# Editing a nanobody against ribosomal protein uL18

The target is large ribosomal subunit protein uL18 from Spirochaetota.

Target sequence: MDKKKEKLFRRKSKIRSKISGSAEKPRLTVYKSQRYIYAQIINDQDGKTICSAYTGELVSADEKKNTKSFKNIDYAVKLGKLIADKALKNNIQNIVFDRNGKIYHGRIKSLAEAARQNGLKF

Starting nanobody, numbered sequentially along the chain: EVQLLESGGGLVQAGDSLRLSCAASGRSPELYVTGWFRQAPGKEREFVAAIYLVFGNTYYADSVKGRFTISRDNAKNTVYLQMNSLKPEDTAIYYCAAVVDLAQVYVRRPESYAYWGQGTQVTVSS

Structure prediction before any mutation:
Amino acid sequence: MDKKKEKLFRRKSKIRSKISGSAEKPRLTVYKSQRYIYAQIINDQDGKTICSAYTGELVSADEKKNTKSFKNIDYAVKLGKLIADKALKNNIQNIVFDRNGKIYHGRIKSLAEAARQNGLKF
Amino acid sequence: EVQLLESGGGLVQAGDSLRLSCAASGRSPELYVTGWFRQAPGKEREFVAAIYLVFGNTYYADSVKGRFTISRDNAKNTVYLQMNSLKPEDTAIYYCAAVVDLAQVYVRRPESYAYWGQGTQVTVSS
Repeated sequence: MDKKKEKLFRRKSKIRSKISGSAEKPRLTVYKSQRYIYAQIINDQDGKTICSAYTGELVSADEKKNTKSFKNIDYAVKLGKLIADKALKNNIQNIVFDRNGKIYHGRIKSLAEAARQNGLKF
Repeated sequence: EVQLLESGGGLVQAGDSLRLSCAASGRSPELYVTGWFRQAPGKEREFVAAIYLVFGNTYYADSVKGRFTISRDNAKNTVYLQMNSLKPEDTAIYYCAAVVDLAQVYVRRPESYAYWGQGTQVTVSS
């Protein structure tokens, strides 16, 4: 195992009692790939994805062809609004936010604040 | 379009360990979840473990919690099931399966999985 990945895993285990989502208060989690940001709202009790979104949904096929990535702060804000809209359409307003051991700033913070402004409580 | 191949099964004694592999190949849509199910003779197929490939979160059947660990190597398109402290009750054909659509996924339900491997036999003698 990569020493960097091993170190992150140990930090996650040490810092928190497990962040877990329920049906009443599911977990919003965020993943940043090389090209996109992904968001998922999940009930961990059942392993059920309630809704999900990624920044690729915000752009046309032409934009995907001409742009290397869609993961800056502006896209993080738009994704926060999108995942919140999808959550509300699924009758989910209360969530627990899981930053996956990342520091709460930058793109993660912008996504979370946009989701709050767009109706999610956490 | 997606082909899943399990490997690593075999005959072992109670208390032994095995590691199963599930390799994904072919012209695939993006895979979002890989799950392991098992079926013992005369029984219905049951959920064992699952991993969300992008997010990394894992889920286990109560009967295997603490003994089995699911993990991934995305560079190899392979998911592993490490099975420790094996019991005769773990004897079954083990199937890996894949989800290609995150909408309304229930990882514990076979109906969420679009692609299935052929299975690999695990036999645990006392």

All structures here are computed, and every change in binding reflects a prediction model's assessment of the interface, not a measurement.

## Trial 1: Phenylalanine in place of Tyr52, arginine in place of Tyr59

Predicted affinity decreases sharply with these two CDR2 edits. Binder Tyr52 originally rests on target Gln40 and Ile42 and hydrogen-bonds to Thr49 and the Gly47 backbone. Binder Tyr59 covers target Ile42, Asp44 and Gly47, hydrogen-bonding to Asp44. The variant cannot be placed reliably; losing either hydroxyl could matter, but the effects cannot be separated. The starting sequence remains the working design.

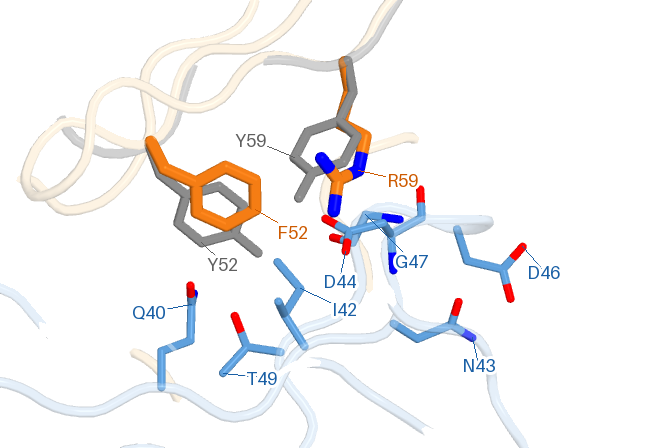
Phe52 and Arg59 are overlaid on the earlier pose near target Gln40, Ile42, Asp44, Gly47 and Thr49, with old side chains gray, new ones orange and target residues blue. Only one of the repeated predictions is pictured each time, with dashes for its possible hydrogen bonds; the description keeps to bonds found in a majority of the models.

## Trial 2: Phenylalanine in place of Tyr106

This CDR3 edit leaves predicted affinity about level and is not kept. Tyrosine lies against target Asp46 and Lys48, phenylalanine against Asp46 alone. Neither the hydroxyl nor the Lys48 contact appears to contribute much.

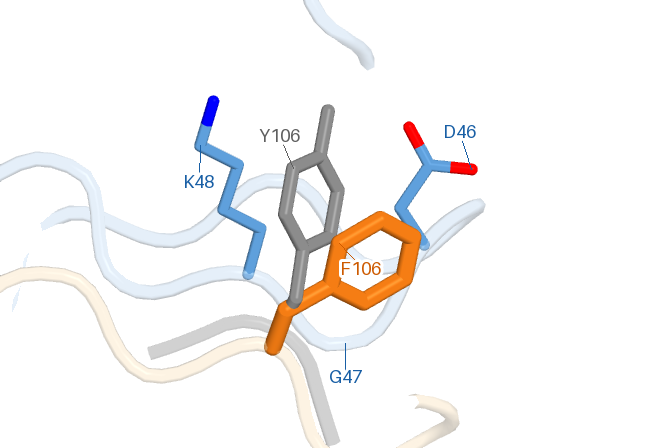
Phenylalanine replaces binder Tyr106 beside target Asp46, Gly47 and Lys48.

## Trial 3: Isoleucine in place of Phe55, tyrosine in place of Val105

The pair underperforms in silico and is dropped. In CDR2, Phe55 nestles among target strand residues Thr29, Tyr31, Tyr38, Ala39 and Gln40. In CDR3, Val105 shares a backbone-to-backbone hydrogen bond with target Thr49. The variant's placement is uncertain, and either the lost ring or the added bulk could be responsible.

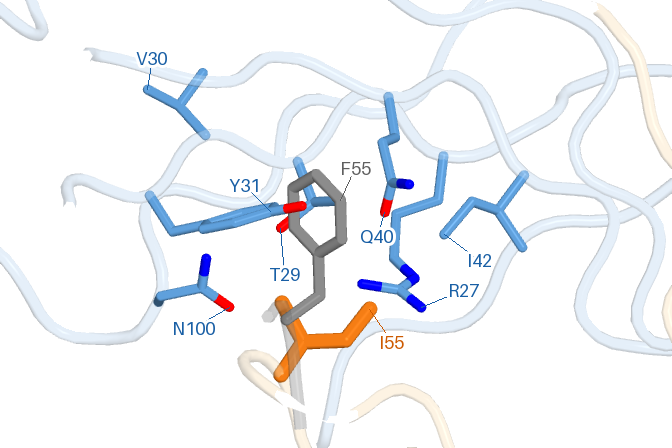
Isoleucine replaces binder Phe55 near target Thr29, Tyr31 and Gln40.

## Trial 4: Tryptophan in place of Tyr59

The modelled interaction gets weaker, so tyrosine stays. No dependable structure emerges, but the larger indole probably cannot reproduce both tyrosine's fit against target Ile42 and Gly47 and its hydrogen bond to Asp44.

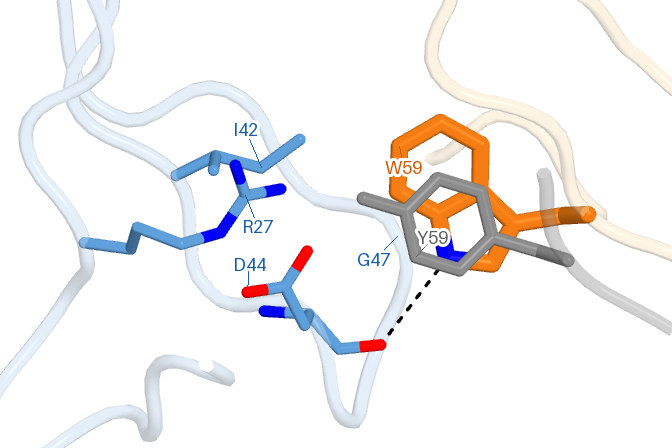
Tryptophan replaces binder Tyr59 near target Ile42, Asp44 and Gly47.

## Trial 5: Isoleucine in place of Val105

The calculation disfavors this edit, and valine is retained. Its bond to target Thr49 uses backbone atoms that isoleucine also has. With no trustworthy model of the variant complex, the contacts do not explain the loss.

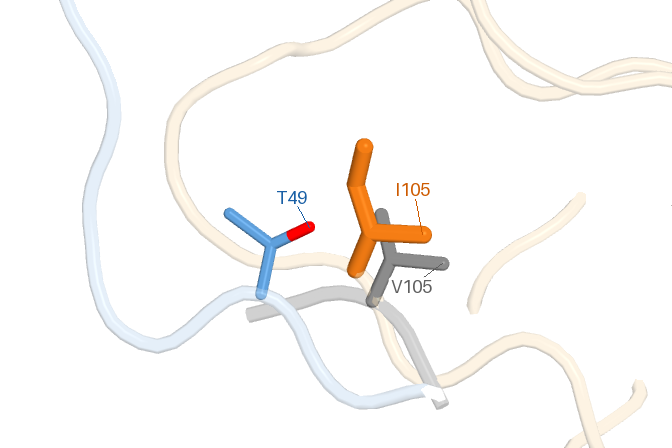
Isoleucine replaces binder Val105 beside target Thr49.

## Trial 6: Isoleucine in place of Val54

Predicted affinity increases, and this CDR2 edit enters the working design. Both side chains lean on target Tyr31 and Tyr38. Since the partners are unchanged, the extra carbon plausibly helps by covering their aromatic surfaces more fully.

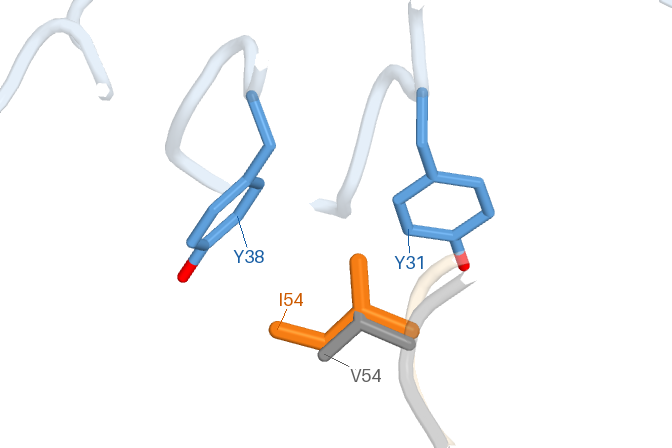
Isoleucine replaces binder Val54 beside target Tyr31 and Tyr38.

## Trial 7: Glycine in place of Ala103, asparagine in place of Tyr106

With these CDR3 edits the modelled interaction gets much stronger, and both are carried forward. Ala103 has no consistent target partner, whereas the Gly103 backbone hydrogen-bonds to target Ser52. Tyr106 rests on target Asp46, while the smaller Asn106 only brushes Asp46, Gly47 and Lys48.

Elsewhere, binder Tyr32 gains hydrogen bonds to target Gln40 and Thr49, and binder Tyr52 settles against Thr49. Glycine's flexibility, the removal of a bulky ring, or both may let the nanobody seat more closely; neither edit can be credited alone.

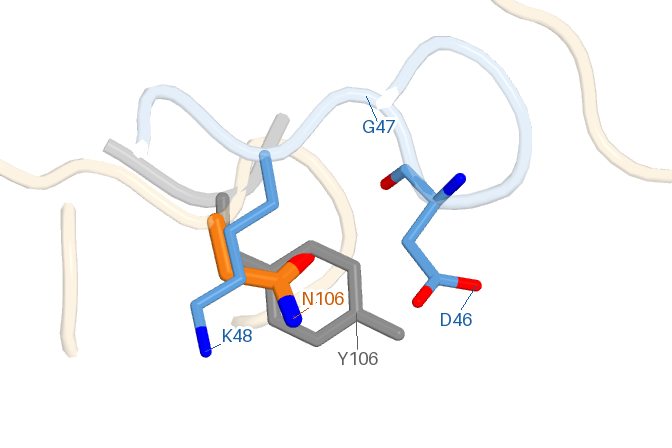
Asparagine replaces binder Tyr106 near target Asp46, Gly47 and Lys48.

## Trial 8: Methionine in place of Leu102

This CDR3 edit outperforms the working design in silico and is adopted. Leucine contacts target Tyr38 and Tyr54; methionine keeps Tyr38 and trades Tyr54 for Ser52 and Ala53. Its flexible, unbranched chain may follow the strand surface better than forked leucine does.

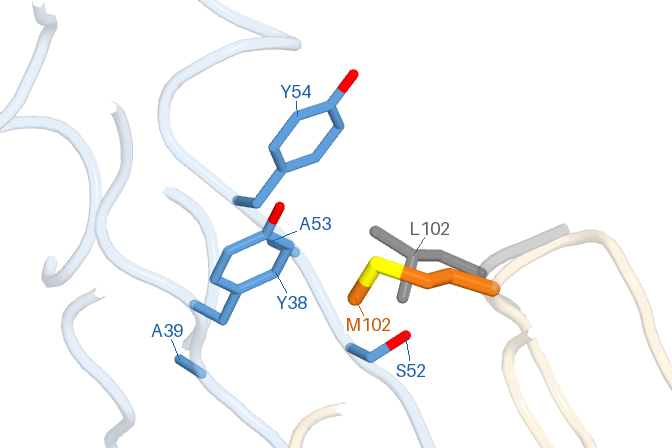
Methionine replaces binder Leu102 among target Tyr38, Ser52, Ala53 and Tyr54.

## Trial 9: Serine in place of Tyr59

A large decrease in predicted affinity rules this edit out. Serine merely grazes target Gly47, giving up tyrosine's contacts with Ile42 and Asp44. Binder Tyr52 also loses its packing against target Thr49 and its bonds to the Gly47 and Thr49 backbones, suggesting that one tyrosine helps position the other. New contacts from binder Asn106 to target Lys48 and binder Arg108 to target Gln45 do not compensate.

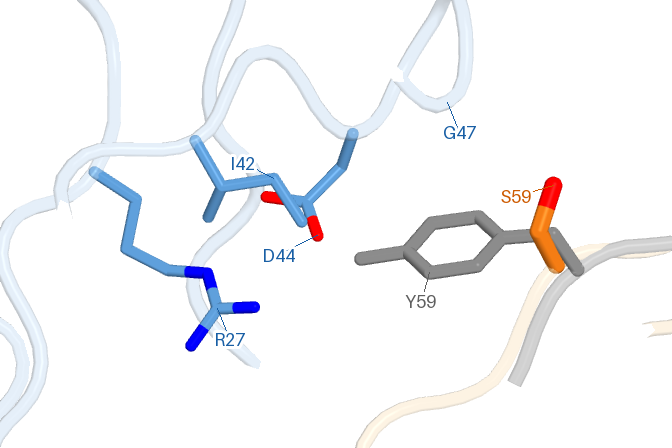
Serine replaces binder Tyr59 near target Ile42, Asp44 and Gly47.

## Trial 10: Leucine in place of Tyr52, proline in place of Asn57

These CDR2 edits are strongly disfavored by the calculation, and neither is kept. In the working design, Tyr52 hydrogen-bonds to target Gly47 and Thr49, and Asn57 to target Gln40. Neither new side chain can form such bonds, and proline may also distort the loop. The bound arrangement is unresolved, as is each edit's share of the loss.

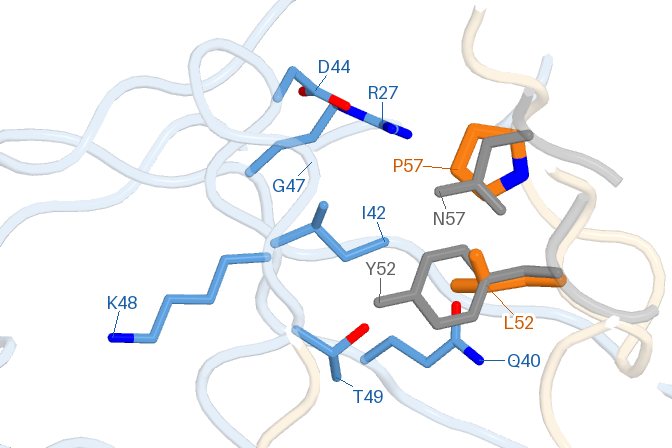
Leucine and proline replace binder Tyr52 and Asn57 near target Gln40, Ile42, Gly47 and Thr49.

## Trial 11: Lysine in place of Tyr52

The modelled interaction becomes far weaker, and tyrosine stays. The variant finds no convincing position on the target. Lysine can donate hydrogen bonds, but a flexible, charged chain is probably a poor substitute for a rigid ring lying against target Ile42 and Thr49.

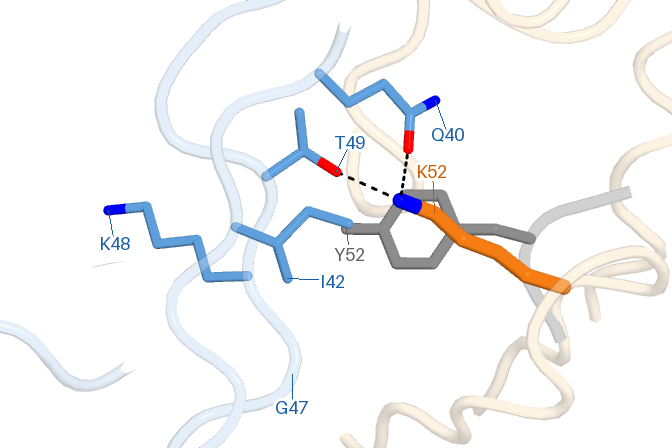
Lysine replaces binder Tyr52 near target Ile42, Gly47 and Thr49.

## Trial 12: Threonine in place of Tyr59

Threonine underperforms badly in silico and is discarded. Like serine, it only skims target Gly47, and binder Tyr52 loses the same contacts as in that trial. A hydroxyl alone seems insufficient without a ring to carry it to target Asp44 and cover Ile42.

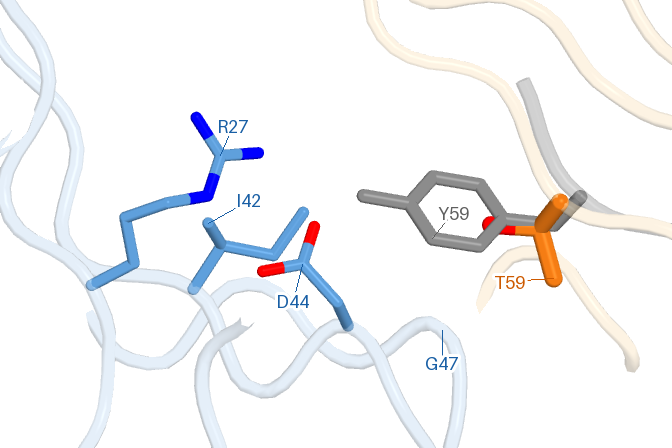
Threonine replaces binder Tyr59 near target Ile42, Asp44 and Gly47.

## Trial 13: Leucine in place of Phe55

Predicted affinity decreases steeply, so phenylalanine remains. The new contacts cannot be read with confidence. Leucine is also hydrophobic, which suggests that the patch around target Tyr31 and Tyr38 needs the breadth and flatness of a ring.

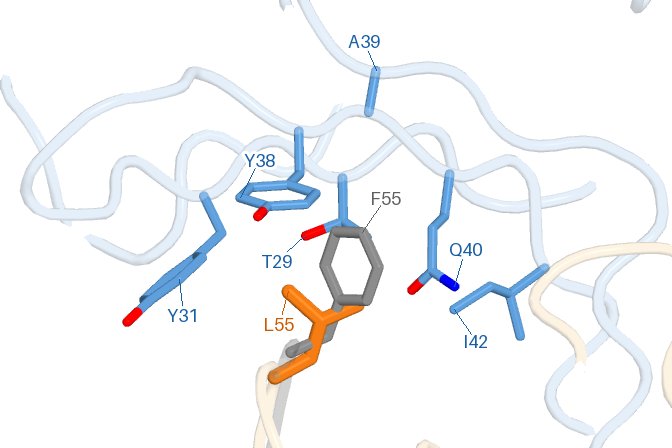
Leucine replaces binder Phe55 near target Thr29, Tyr31, Tyr38, Ala39 and Gln40.

## Trial 14: Leucine in place of Tyr52, lysine in place of Arg108

The calculation heavily disfavors the pair, and the working design stands. Leu52 lacks tyrosine's hydrogen bonds and scarcely reaches target Gln40, Ile42 and Thr49. In CDR3, Lys108 rests on target Asp46 as arginine does, but its hydrogen bond moves from the Asp46 backbone to that of Gln45.

Binder Gly103 also switches from target Ser52 to Thr49, and binder Tyr32 loses its Thr49 bond. The other trials at position 52 make leucine the likelier cause, though this one does not isolate it.

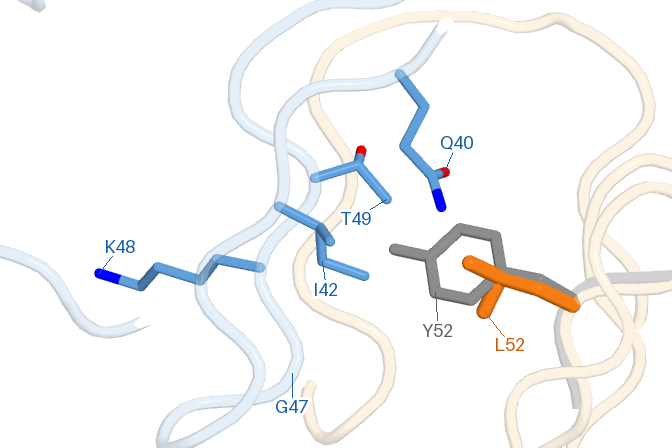
Leucine replaces binder Tyr52 near target Gln40, Ile42 and Thr49.

## Trial 15: Isoleucine in place of Tyr32

This CDR1 edit makes the modelled interaction much weaker and is rejected. Tyrosine hydrogen-bonds to target Gln40 and Thr49, whereas nonpolar isoleucine makes no lasting contact. Binder Met102 also leaves target Ser52 and Ala53, so Tyr32 may help support CDR3.

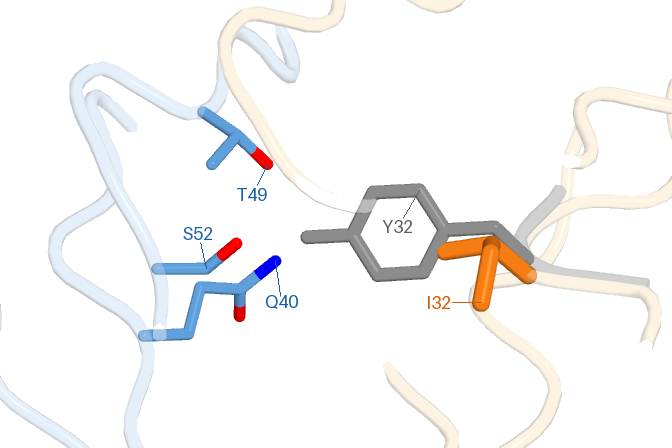
Isoleucine replaces binder Tyr32 near target Gln40, Thr49 and Ser52.

## Trial 16: Serine in place of Tyr32

Predicted affinity decreases, though less than with isoleucine, and tyrosine is retained. Serine seems too short to reach target Gln40 and Thr49. Binder Tyr52 loses its packing against Thr49, and binder Met102 its packing against target Ser52 and Ala53. A new hydrogen bond from the Met102 backbone to Ser52 may soften the loss.

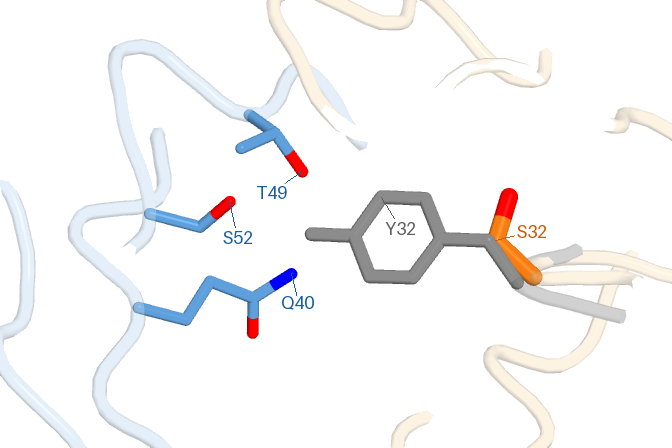
Serine replaces binder Tyr32 near target Gln40, Thr49 and Ser52.

## Trial 17: Lysine in place of Phe55

The variant underperforms by a wide margin in silico and is set aside. Its binding geometry is uncertain, but lysine presumably forfeits the ring's broad contact with the target strands while bringing charge to a largely uncharged patch.

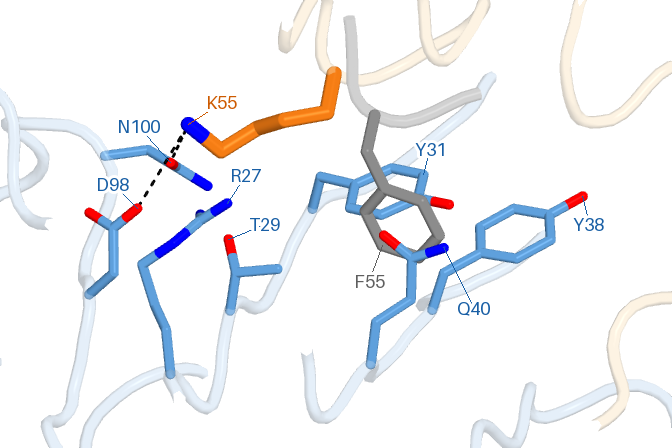
Lysine replaces binder Phe55 near target Thr29, Tyr31, Tyr38 and Gln40.

## Trial 18: Lysine in place of Ile54

Predicted affinity is essentially unchanged, and isoleucine stays. Lysine lies against the same target residues, Tyr31 and Tyr38, probably using its hydrocarbon stem as isoleucine uses its extra carbon. Binder Phe55 gains contact with target Val30, while binder Tyr52 and Met102 lose packing against target Thr49 and Ala53, respectively.

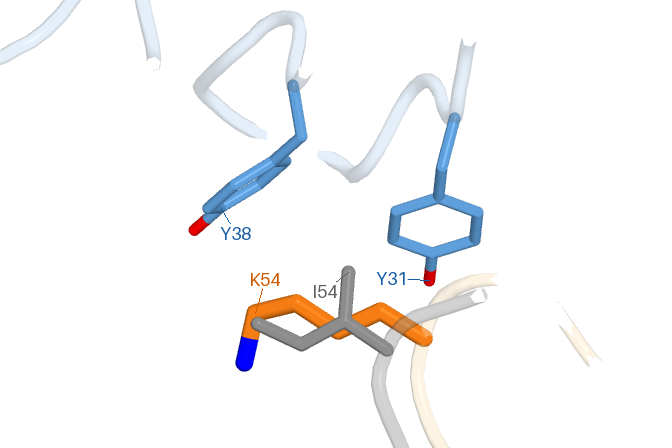
Lysine replaces binder Ile54 beside target Tyr31 and Tyr38.

## What the predictions favor against uL18

The best design comes from trial 8 and carries Ile54, Met102, Gly103 and Asn106. Its predicted affinity is far above that of the start, and its interface is modelled with confidence.

Final sequence: EVQLLESGGGLVQAGDSLRLSCAASGRSPELYVTGWFRQAPGKEREFVAAIYLIFGNTYYADSVKGRFTISRDNAKNTVYLQMNSLKPEDTAIYYCAAVVDMGQVNVRRPESYAYWGQGTQVTVSS

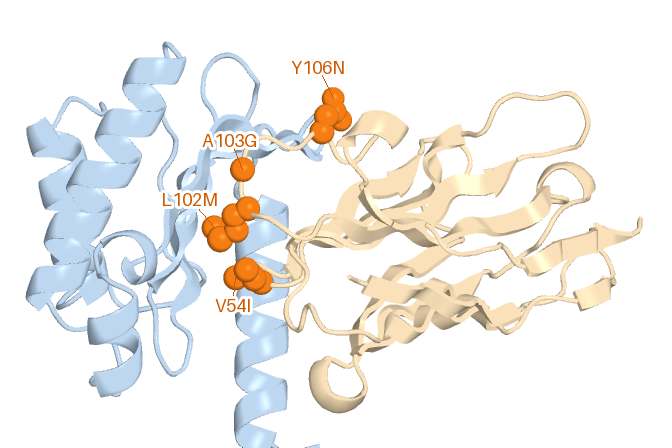
The final complex shows the target in pale blue and the binder in pale orange, with side chains that differ from the start as orange spheres.

The predictions favor a binder built around aromatic side chains. Phe55 supplies a flat ring for the target patch around Tyr31 and Tyr38. Binder Tyr32, Tyr52 and Tyr59 combine reach with hydrogen bonding to target Gln40, Asp44, Gly47 and Thr49. Every variant that replaces any of these four fares worse in the calculation, so aliphatic, short or charged substitutes are best avoided, as is tryptophan at 59.

Around this core, the calculation prefers a side chain larger than valine at binder position 54, where isoleucine and lysine do about equally well, and methionine over leucine at 102. CDR3 engages the target largely through its backbone, with Gly103, Val105 and Val107 bonding to target Ser52, Thr49 and Gly47, respectively. Here the predictions favor glycine at 103 together with asparagine at 106, and disfavor added bulk at 105.